# Mutating a minibinder on the edge of a GNAT acetyltransferase

The surface covered by this binder is an exposed β-strand and the helix beside it, on a GNAT family N-acetyltransferase from Bacillota. The 64-residue binder laid its first strand along that edge, with its second strand against the target helix and its own two helices on the other face of the sheet.

Target sequence: MKGVDLLRLFIERTNPKDAEKLWKIQRRAFLDDFKKYQDPMNPYNETLERLKEKIHDFIYYTIYIDELIIGGADIRKKSQTHYRLNRIYIDPTYQNKGYGFNAIKFIEESLPNASIWDLDTPHLSFSNQHLYEKLGYKKVGEHKISEKLTLIDYMKKI

Starting binder: MKEEVKKLLKKYKKKASKRRKKMYKKAIEKIDKIPEESIKAIKTVVFLYNPETGEVLVNFFPKT

Folding the sequences together gives this model.
């Protein structure tokens, strides 16, 4: 512990007042993805108004380091035992530091009735694929979106 | 090592908001339940708060 504080990560249901901050972080986090795949449905293109609807209608979390918002997560309940990690994003300056892994793992632990989790991620997003496989997800399929984008389907059974 | 981690958490708690003081209290209580061999590897404390239930969940992680 010499010279090193603990990292303090907080995951809280999103306050609607923070929608614009999250929207700006989402755009930064997905810009490179949008450039690579050129998918008009990429989260980079999501409007602030649509993000506000998601915060209101779904299980939306804000991810903090102390008081600093660093990202968000959109969780979808499909049934009493089946949830979807619809989206997670971390500000680029905080990526590749294990924060996404810790956030996903703890969100899953917070929903102990969930026996099935699913998600998808782009076929060339290898760091995301490794992240989900490290969390115990397995490839179960894929589906083509365009000439540039195929989504890899992942599932985790607990 | 448990007492060092508890002291650090108490330091964070002292400076925290009223709502987050409750979260830190739960983290301190949980330290006693962590095996001594696991304490040395801890780098991150993670909190999940659900305002609808008032439930606070806490866990500790090594660097990943």
């Amino acid at each position: 512990m010499k010279g090193v504080d603990l990292l303090r990560l907080f995951i809280e249901r999103t306050n609607p007042k923070d929608a614009e901050k999250l929207w700006k972080i989402q755009r930064r986090a997905f810009l490179d993805d949008f450039k690579k795949y050129q998918d008009p449905m990429n989260p980079y293109n999501e409007t602030l108004e649509r993000l506000k609807e998601k915060i209101h209608d779904f299980i939306y979390y804000t991810i903090y380091i102390d008081e600093l918002i660093i990202g968000g997560a959109d969780i979808r309940k499909k049934s009493q035992t089946h949830y979807r990690l619809n989206r997670i994003y971390i500000d680029p300056t905080y990526q590749n530091k294990g924060y996404g892994f810790n956030a996903i793992k703890f969100i899953e632990e917070s929903l102990p009735n969930a026996s099935i989790w699913d998600l998808d991620t782009p076929h060339l997003s290898f760091s995301n694929q490794h992240l989900y496989e490290k969390l115990g997800y397995k490839k179960v399929g894929e589906h083509k979106i365009s000439e540039k984008l195929t989504l890899i389907d992942y599932m985790k059974k607990i | 090592m448990k007492e060092e981690v508890k002291k650090l958490l108490k330091k964070y708690k002292k400076k925290a908001s009223k709502r987050r003081k409750k979260m830190y209290k739960k983290a301190i209580e949980k330290i006693d339940k962590i095996p001594e061999e696991s304490i040395k590897a801890i780098k991150t404390v993670v909190f999940l708060y659900n305002p609808e239930t008032g439930e606070v969940l806490v866990n500790f992680f090594p660097k990943t």

All structures and binding effects here were computed, with a model scoring each interface, and none was measured. Each step mutated the binder and compared the result with the template, the best design up to that point.

## Step 1: Leu9 to Lys, Asn50 to Asp

The binder's Leu9, in the first helix, only grazed target Leu6, and Asn50, in the first strand, grazed target Arg13. Predicted affinity fell sharply. Neither new residue held a contact, and binder Leu8 slipped off target Asp5 and Leu6. Lysine may have disturbed the helix's packing, though neither mutation was tested alone.

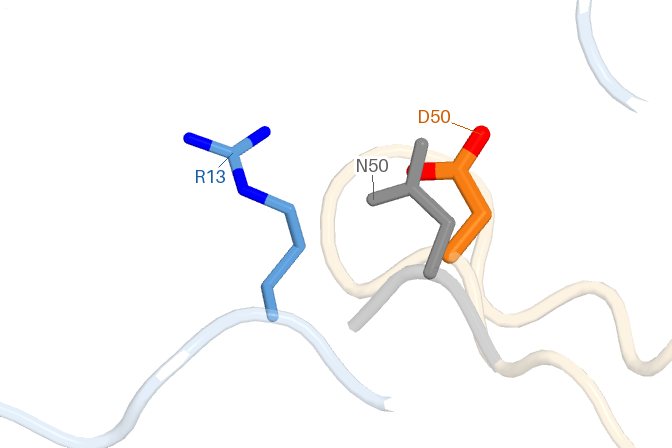
Asn50 to Asp beside target Arg13, with the old side chain gray, the new one orange and target residues blue. Here and below, any dashes link polar atoms that lie close in one sampled model; the text counts only contacts that most of the models share.

## Step 2: Tyr12 to Leu, Ile42 to Met

Tyr12, in the first helix, hydrogen-bonded to target Asp5, Arg8 and the Leu6 backbone, while loop residue Ile42 brushed target Met1 and Leu6. The pair was predicted to be neutral. Leucine simply rested against target Arg8, and methionine stayed peripheral, so the tyrosine's hydrogen bonds appeared dispensable. The template was kept.

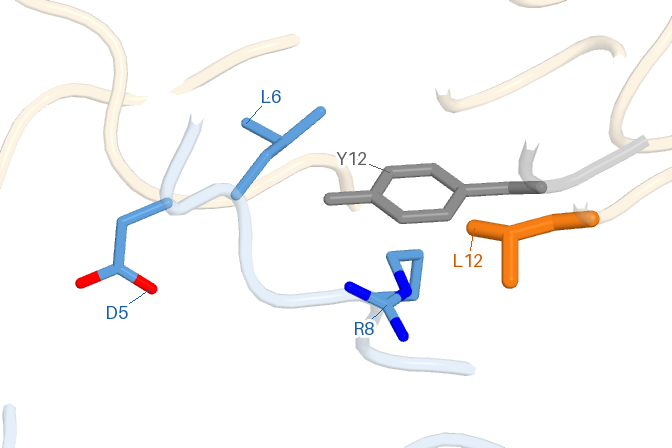
Tyr12 to Leu with target Asp5, Leu6 and Arg8.

## Step 3: Phe47 to Leu, Thr64 to Glu

Phe47, midway along the first strand, paired its backbone with target Leu9 and Ile11 and leaned on target Phe10. The terminal Thr64 touched target Phe101. These mutations were predicted to be severely damaging. Leu47 kept the same partners, but Glu64 found none, perhaps because a carboxylate suits an aromatic surface poorly.

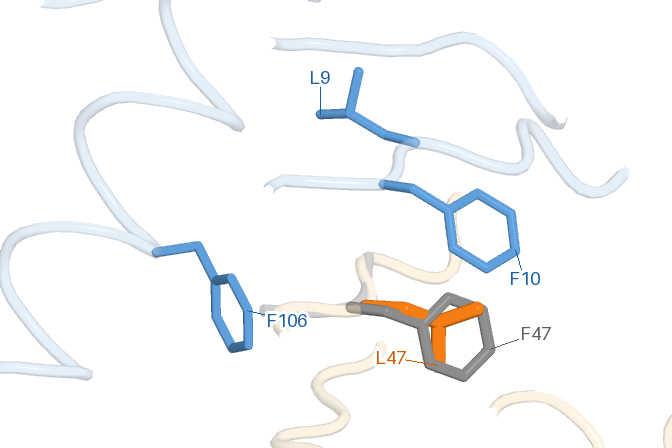
Phe47 to Leu with target Leu9, Phe10 and Phe106.

## Step 4: Leu48 to Met, Tyr49 to Met

In the first strand, Leu48 filled a largely hydrophobic patch formed by target Ile11, Tyr61, Phe106, Ile107 and Ser110, and Tyr49 paired its backbone with target Ile11. Predicted binding was essentially unchanged, and the template stayed. Met49 lost that backbone bond, but Met48 reached the whole patch, as might be expected of a flexible hydrophobe close to leucine in size.

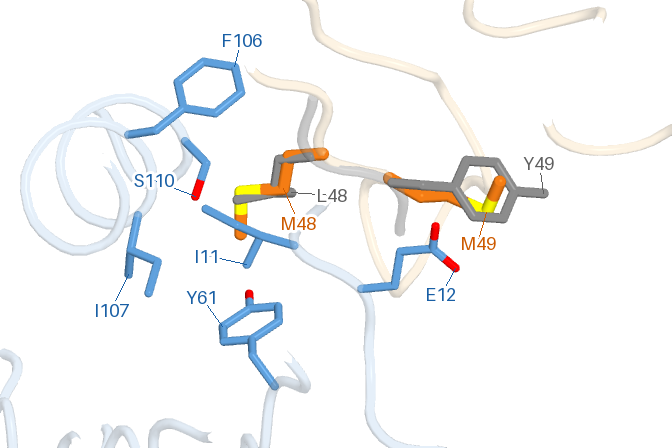
Leu48 to Met and Tyr49 to Met with target Ile11, Tyr61, Phe106 and Ile107.

## Step 5: Phe47 to Met, Tyr49 to Met

Here methionines replaced Phe47, which lay on target Phe10, and Tyr49, paired with target Ile11. The variant was far inferior by the score. Met47 retained the pairing and touched target Arg8 and Phe10, while Met49 again lost its bond. Since Met49 had been tolerated before, removing both aromatic rings together may have been the problem.

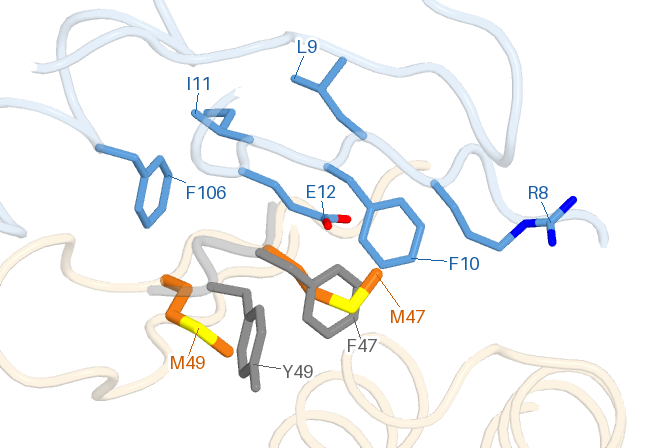
Phe47 to Met and Tyr49 to Met with target Arg8, Phe10 and Ile11.

## Step 6: Val46 to Ala, Phe61 to Tyr

Val46, in the first strand, sat against target Leu9, Ile11 and Phe106. The binder's Phe61, in the second strand, touched target Lys105. Predicted affinity rose, and this variant became the template. Ala46 gave up target Ile11, while the new tyrosine added target Asn102. A smaller side chain may have eased crowding, or the hydroxyl may have suited the polar helix surface.

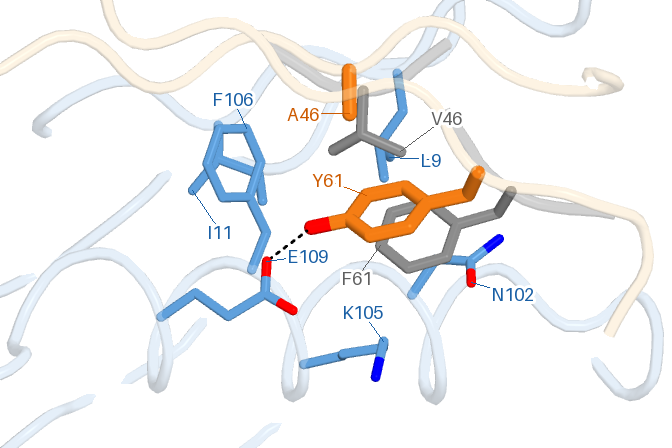
Val46 to Ala and Phe61 to Tyr with target Leu9, Asn102, Lys105 and Phe106.

## Step 7: Tyr49 to Ile, Tyr61 to His

Tyr49 now rested on target Glu12 as well as pairing with target Ile11, and binder Tyr61 covered target Asn102 and Lys105. Predicted binding was greatly reduced. Ile49 preserved both interactions, whereas His61 only skimmed target Glu109, suggesting that the smaller ring covered the helix inadequately.

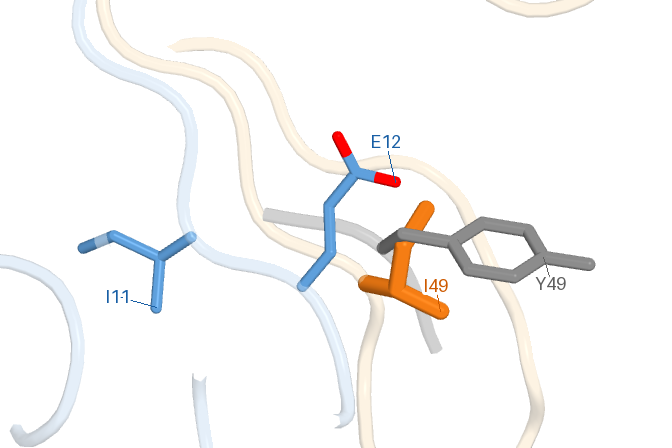
Tyr49 to Ile with target Ile11 and Glu12.

## Step 8: Ala46 to Leu, Leu48 to Met

Ala46 touched target Leu9 and Phe106, and Leu48 occupied the adjoining hydrophobic patch. This combination was predicted to be deleterious. Leu46 added target Ile11 and Asn102 and Met48 kept its partners, yet Tyr49 lost its backbone bond. With Met48 tolerated earlier, bulk at position 46 was the likelier cause: extra contacts need not mean a better fit.

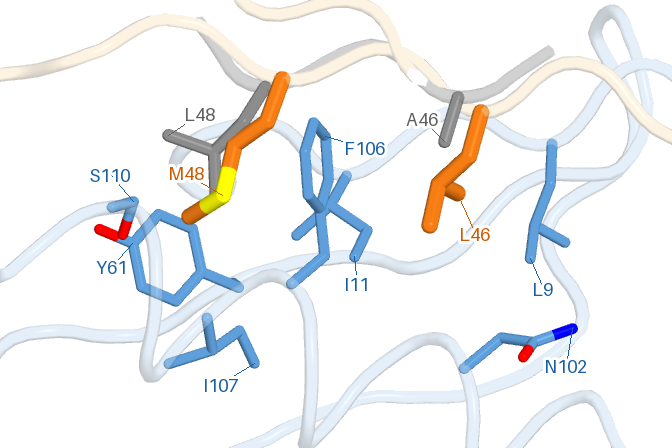
Ala46 to Leu and Leu48 to Met with target Leu9, Ile11, Asn102 and Phe106.

## Step 9: Phe47 to Met, Leu57 to Phe

Phe47 lay against target Phe10, and Leu57, in the second strand, against target Phe106 and Ser110. The result was inferior by the score. Both replacements kept those neighbors, and Phe57 also reached target Glu109. Binder Tyr12 lost hydrogen bonds, but these had seemed dispensable, so the contacts offered no clear explanation.

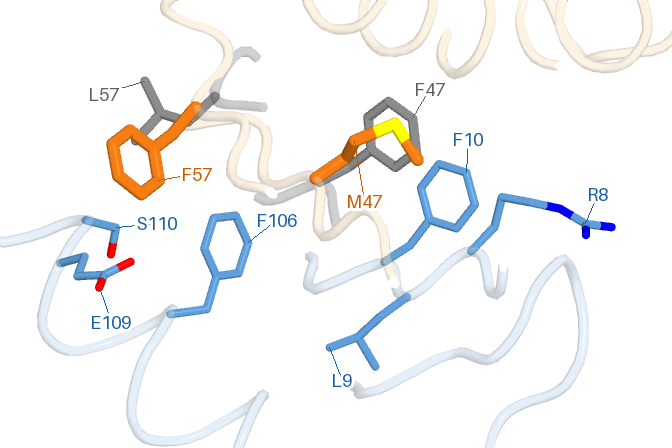
Phe47 to Met and Leu57 to Phe with target Phe10, Phe106, Glu109 and Ser110.

## Step 10: Asn50 to Asp, Thr64 to Val

In this template Asn50 had no lasting contact, and Thr64 touched target Gly98. The mutations were predicted to be advantageous, and both were carried forward. Asp50 formed a salt bridge with target Arg13, and Val64, threonine's nonpolar counterpart in shape, lay on target Gly98 and Phe101. Either could have helped. Asp50 had made no such bridge in step 1, so its effect seemed to depend on context.

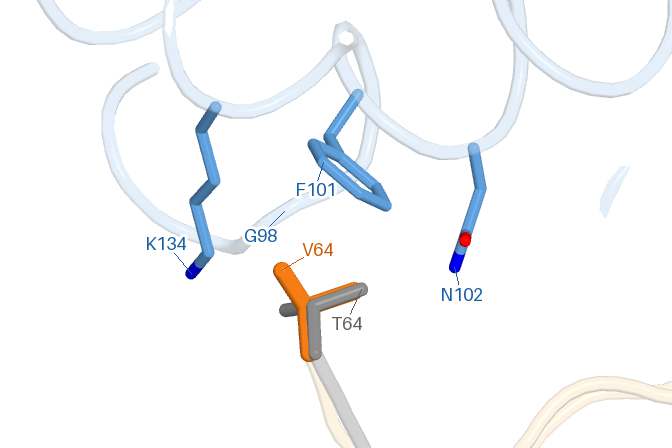
Thr64 to Val with target Gly98, Phe101, Asn102 and Lys134.

## Step 11: Met23 to Asn, Tyr24 to Trp

Both second-helix residues rested on target Phe10, and Tyr24 also met target Arg8. Predicted affinity fell steeply, and the model could not place the binder reliably. A short polar residue beside a larger ring plausibly spoiled the hydrophobic cover over that phenylalanine.

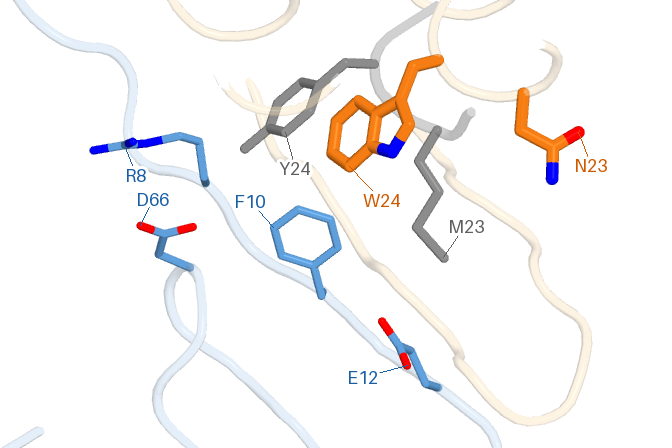
Met23 to Asn and Tyr24 to Trp, overlaid on the template's pose, with target Arg8, Phe10, Glu12 and Asp66.

## Step 12: Phe47 to Met, Leu48 to Met

These strand neighbors faced opposite ways, Phe47 toward target Phe10 and Leu48 into the patch around target Phe106. The double methionine was predicted to be tolerated, without displacing the template. Most of their packing survived, although Met48 missed target Ile107 and Tyr49 lost its backbone bonds. A ring at position 47 was apparently not essential.

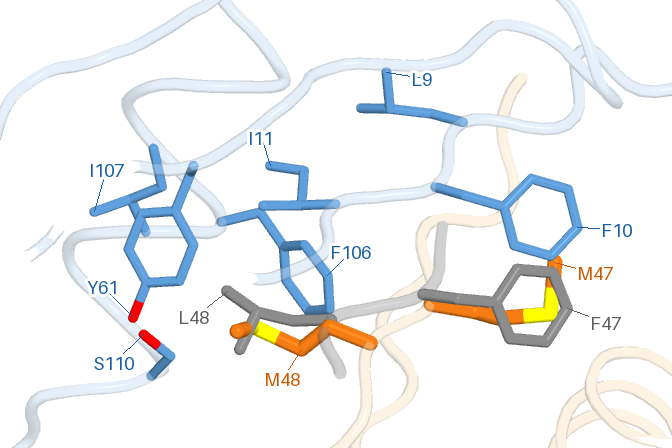
Phe47 to Met and Leu48 to Met with target Phe10, Ile11, Tyr61 and Phe106.

## Step 13: Leu48 to Ile, Tyr61 to Glu

Leu48 held its usual patch, while binder Tyr61 by now spanned target Asn102, Lys105, Phe106 and Glu109, hydrogen-bonding to the last. This pair was predicted to be strongly deleterious. Ile48 kept its partners, and Glu61 formed a salt bridge with target Lys105 but left Asn102 and Glu109. Asp50 also lost its bridge. The new charge pair probably could not replace a broad aromatic contact.

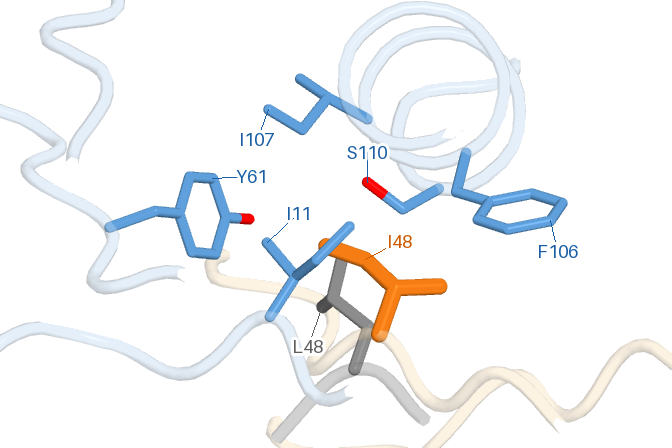
Leu48 to Ile with target Ile11, Tyr61, Phe106, Ile107 and Ser110.

## Step 14: Tyr49 to Glu, Val64 to Ile

Tyr49 paired with the backbone of target Ile11 and Arg13 and lay against target Glu12, while Val64 touched target Gly98 and Phe101. The variant was much inferior by the score, with no trustworthy binding arrangement. Repulsion between Glu49 and target Glu12 was a plausible cause, though Ile64 could not be excluded.

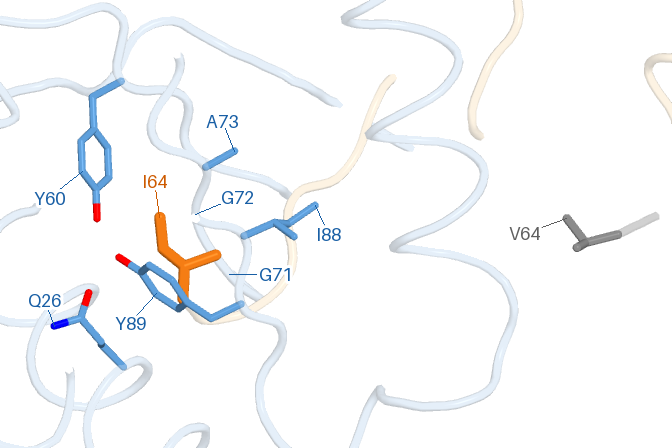
Val64 to Ile, overlaid on the template's pose, with target Gln26, Tyr60, Ile88 and Tyr89.

## Step 15: Arg20 to Asn, Val45 to Trp

From the second helix, Arg20 formed salt bridges with target Glu12 and Glu67, bonded to the target Asp66 backbone and lay on target Phe10. Val45, in the first strand, paired with target Leu7 and Leu9 and touched Leu6 and Arg8. Predicted binding was drastically reduced, and the binder's position became uncertain. Asparagine lacks arginine's reach and charge, and tryptophan may have crowded the paired strands.

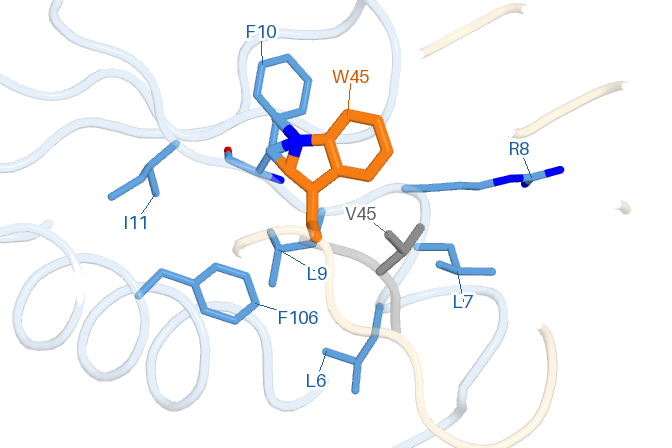
Val45 to Trp with target Leu6, Leu7, Arg8 and Leu9.

## Step 16: Ala46 to Trp, Tyr49 to Gln

Ala46 nestled against target Leu9 and Phe106, and Tyr49 paired with the target strand beside its Glu12. Together the mutations were predicted to be highly damaging, leaving no dependable model of the complex. Tryptophan probably overfilled a site where leucine had already seemed too large, though Gln49 may have contributed.

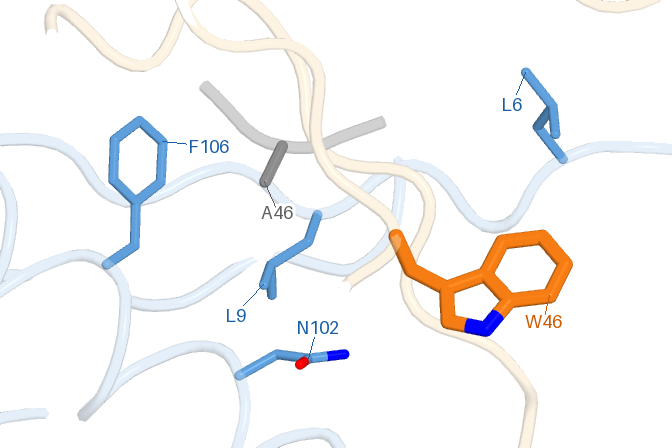
Ala46 to Trp, overlaid on the template's pose, with target Leu6, Leu9, Asn102 and Phe106.

## Step 17: Ser17 to His, Asn59 to Tyr

Loop residue Ser17 lay at the fringe of target Glu67. Asn59, in the second strand, touched target Phe106 and hydrogen-bonded to target Glu109. Predicted affinity dropped substantially. His17 stayed marginal, while Tyr59 kept both neighbors without the hydrogen bond. Its bulk may also have displaced the strand, since binder Tyr61 left target Asn102 and Val64 left target Phe101.

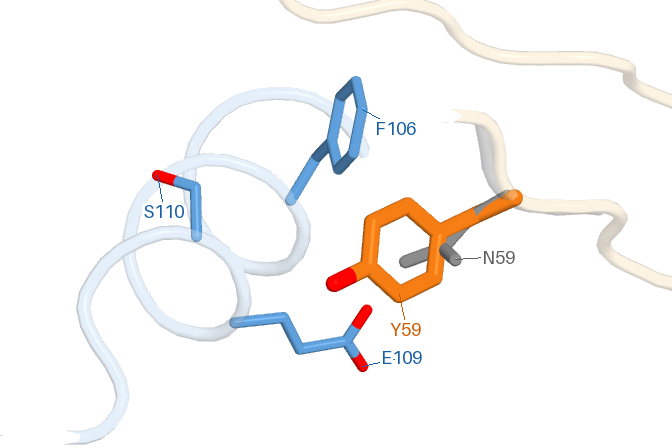
Asn59 to Tyr with target Phe106, Glu109 and Ser110.

## Step 18: Asn59 to Asp, Val64 to Asp

Aspartates replaced Asn59, the hydrogen-bond partner of target Glu109, and Val64, which sat on target Gly98 and Phe101. Predicted binding was heavily reduced. Asp59 brought a like charge near target Glu109, and Asp64 made no lasting contact, echoing Glu64 earlier. Both likely contributed.

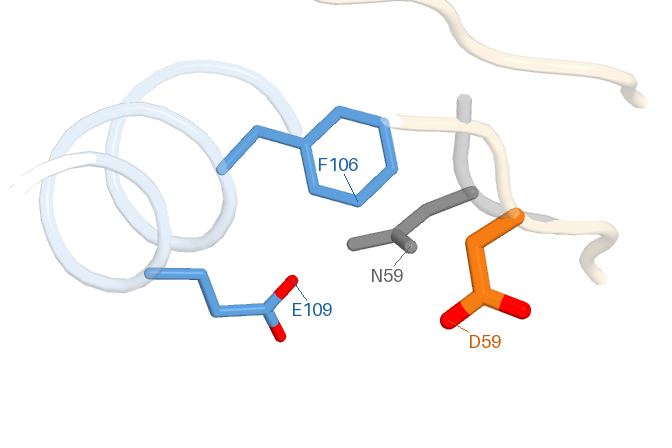
Asn59 to Asp with target Phe106 and Glu109.

## The resulting design

The best design was the template from step 10, carrying Val46 to Ala, Asn50 to Asp, Phe61 to Tyr and Thr64 to Val. It was superior to the start by the score, and its interface was predicted with confidence.

Final binder: MKEEVKKLLKKYKKKASKRRKKMYKKAIEKIDKIPEESIKAIKTVAFLYDPETGEVLVNFYPKV

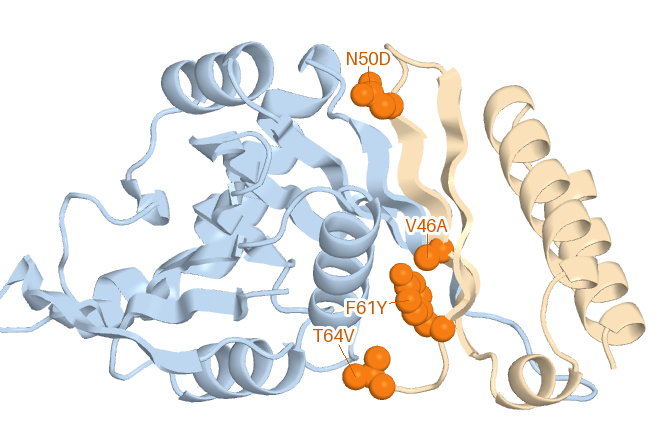
The final complex, with the target pale blue, the binder pale orange and the mutated side chains as orange spheres.

## What this target wants

Because mutations came in pairs, preferences at single positions remain inferences. The predictions favored a binder strand, residues 43 to 49, paired with target Leu7 to Arg13. Along it they favored a small residue at 46, leucine or methionine at 48 for the patch around target Phe106, and aspartate at 50 facing target Arg13. Phenylalanine was the safest choice at 47, where methionine was tolerated in only one pairing.

On one face, the favored designs kept binder Arg20 between target Glu12 and Glu67, with Met23 and Tyr24 covering target Phe10. Against the target helix, they had leucine at 57, a compact hydrogen-bond donor at 59, tyrosine at 61 and valine at 64.

The predictions argued against bulk at binder positions 45, 46 and 59, histidine or glutamate at 61, and acidic residues at 49, 59 or 64, which face target Glu12, Glu109 and Phe101 respectively.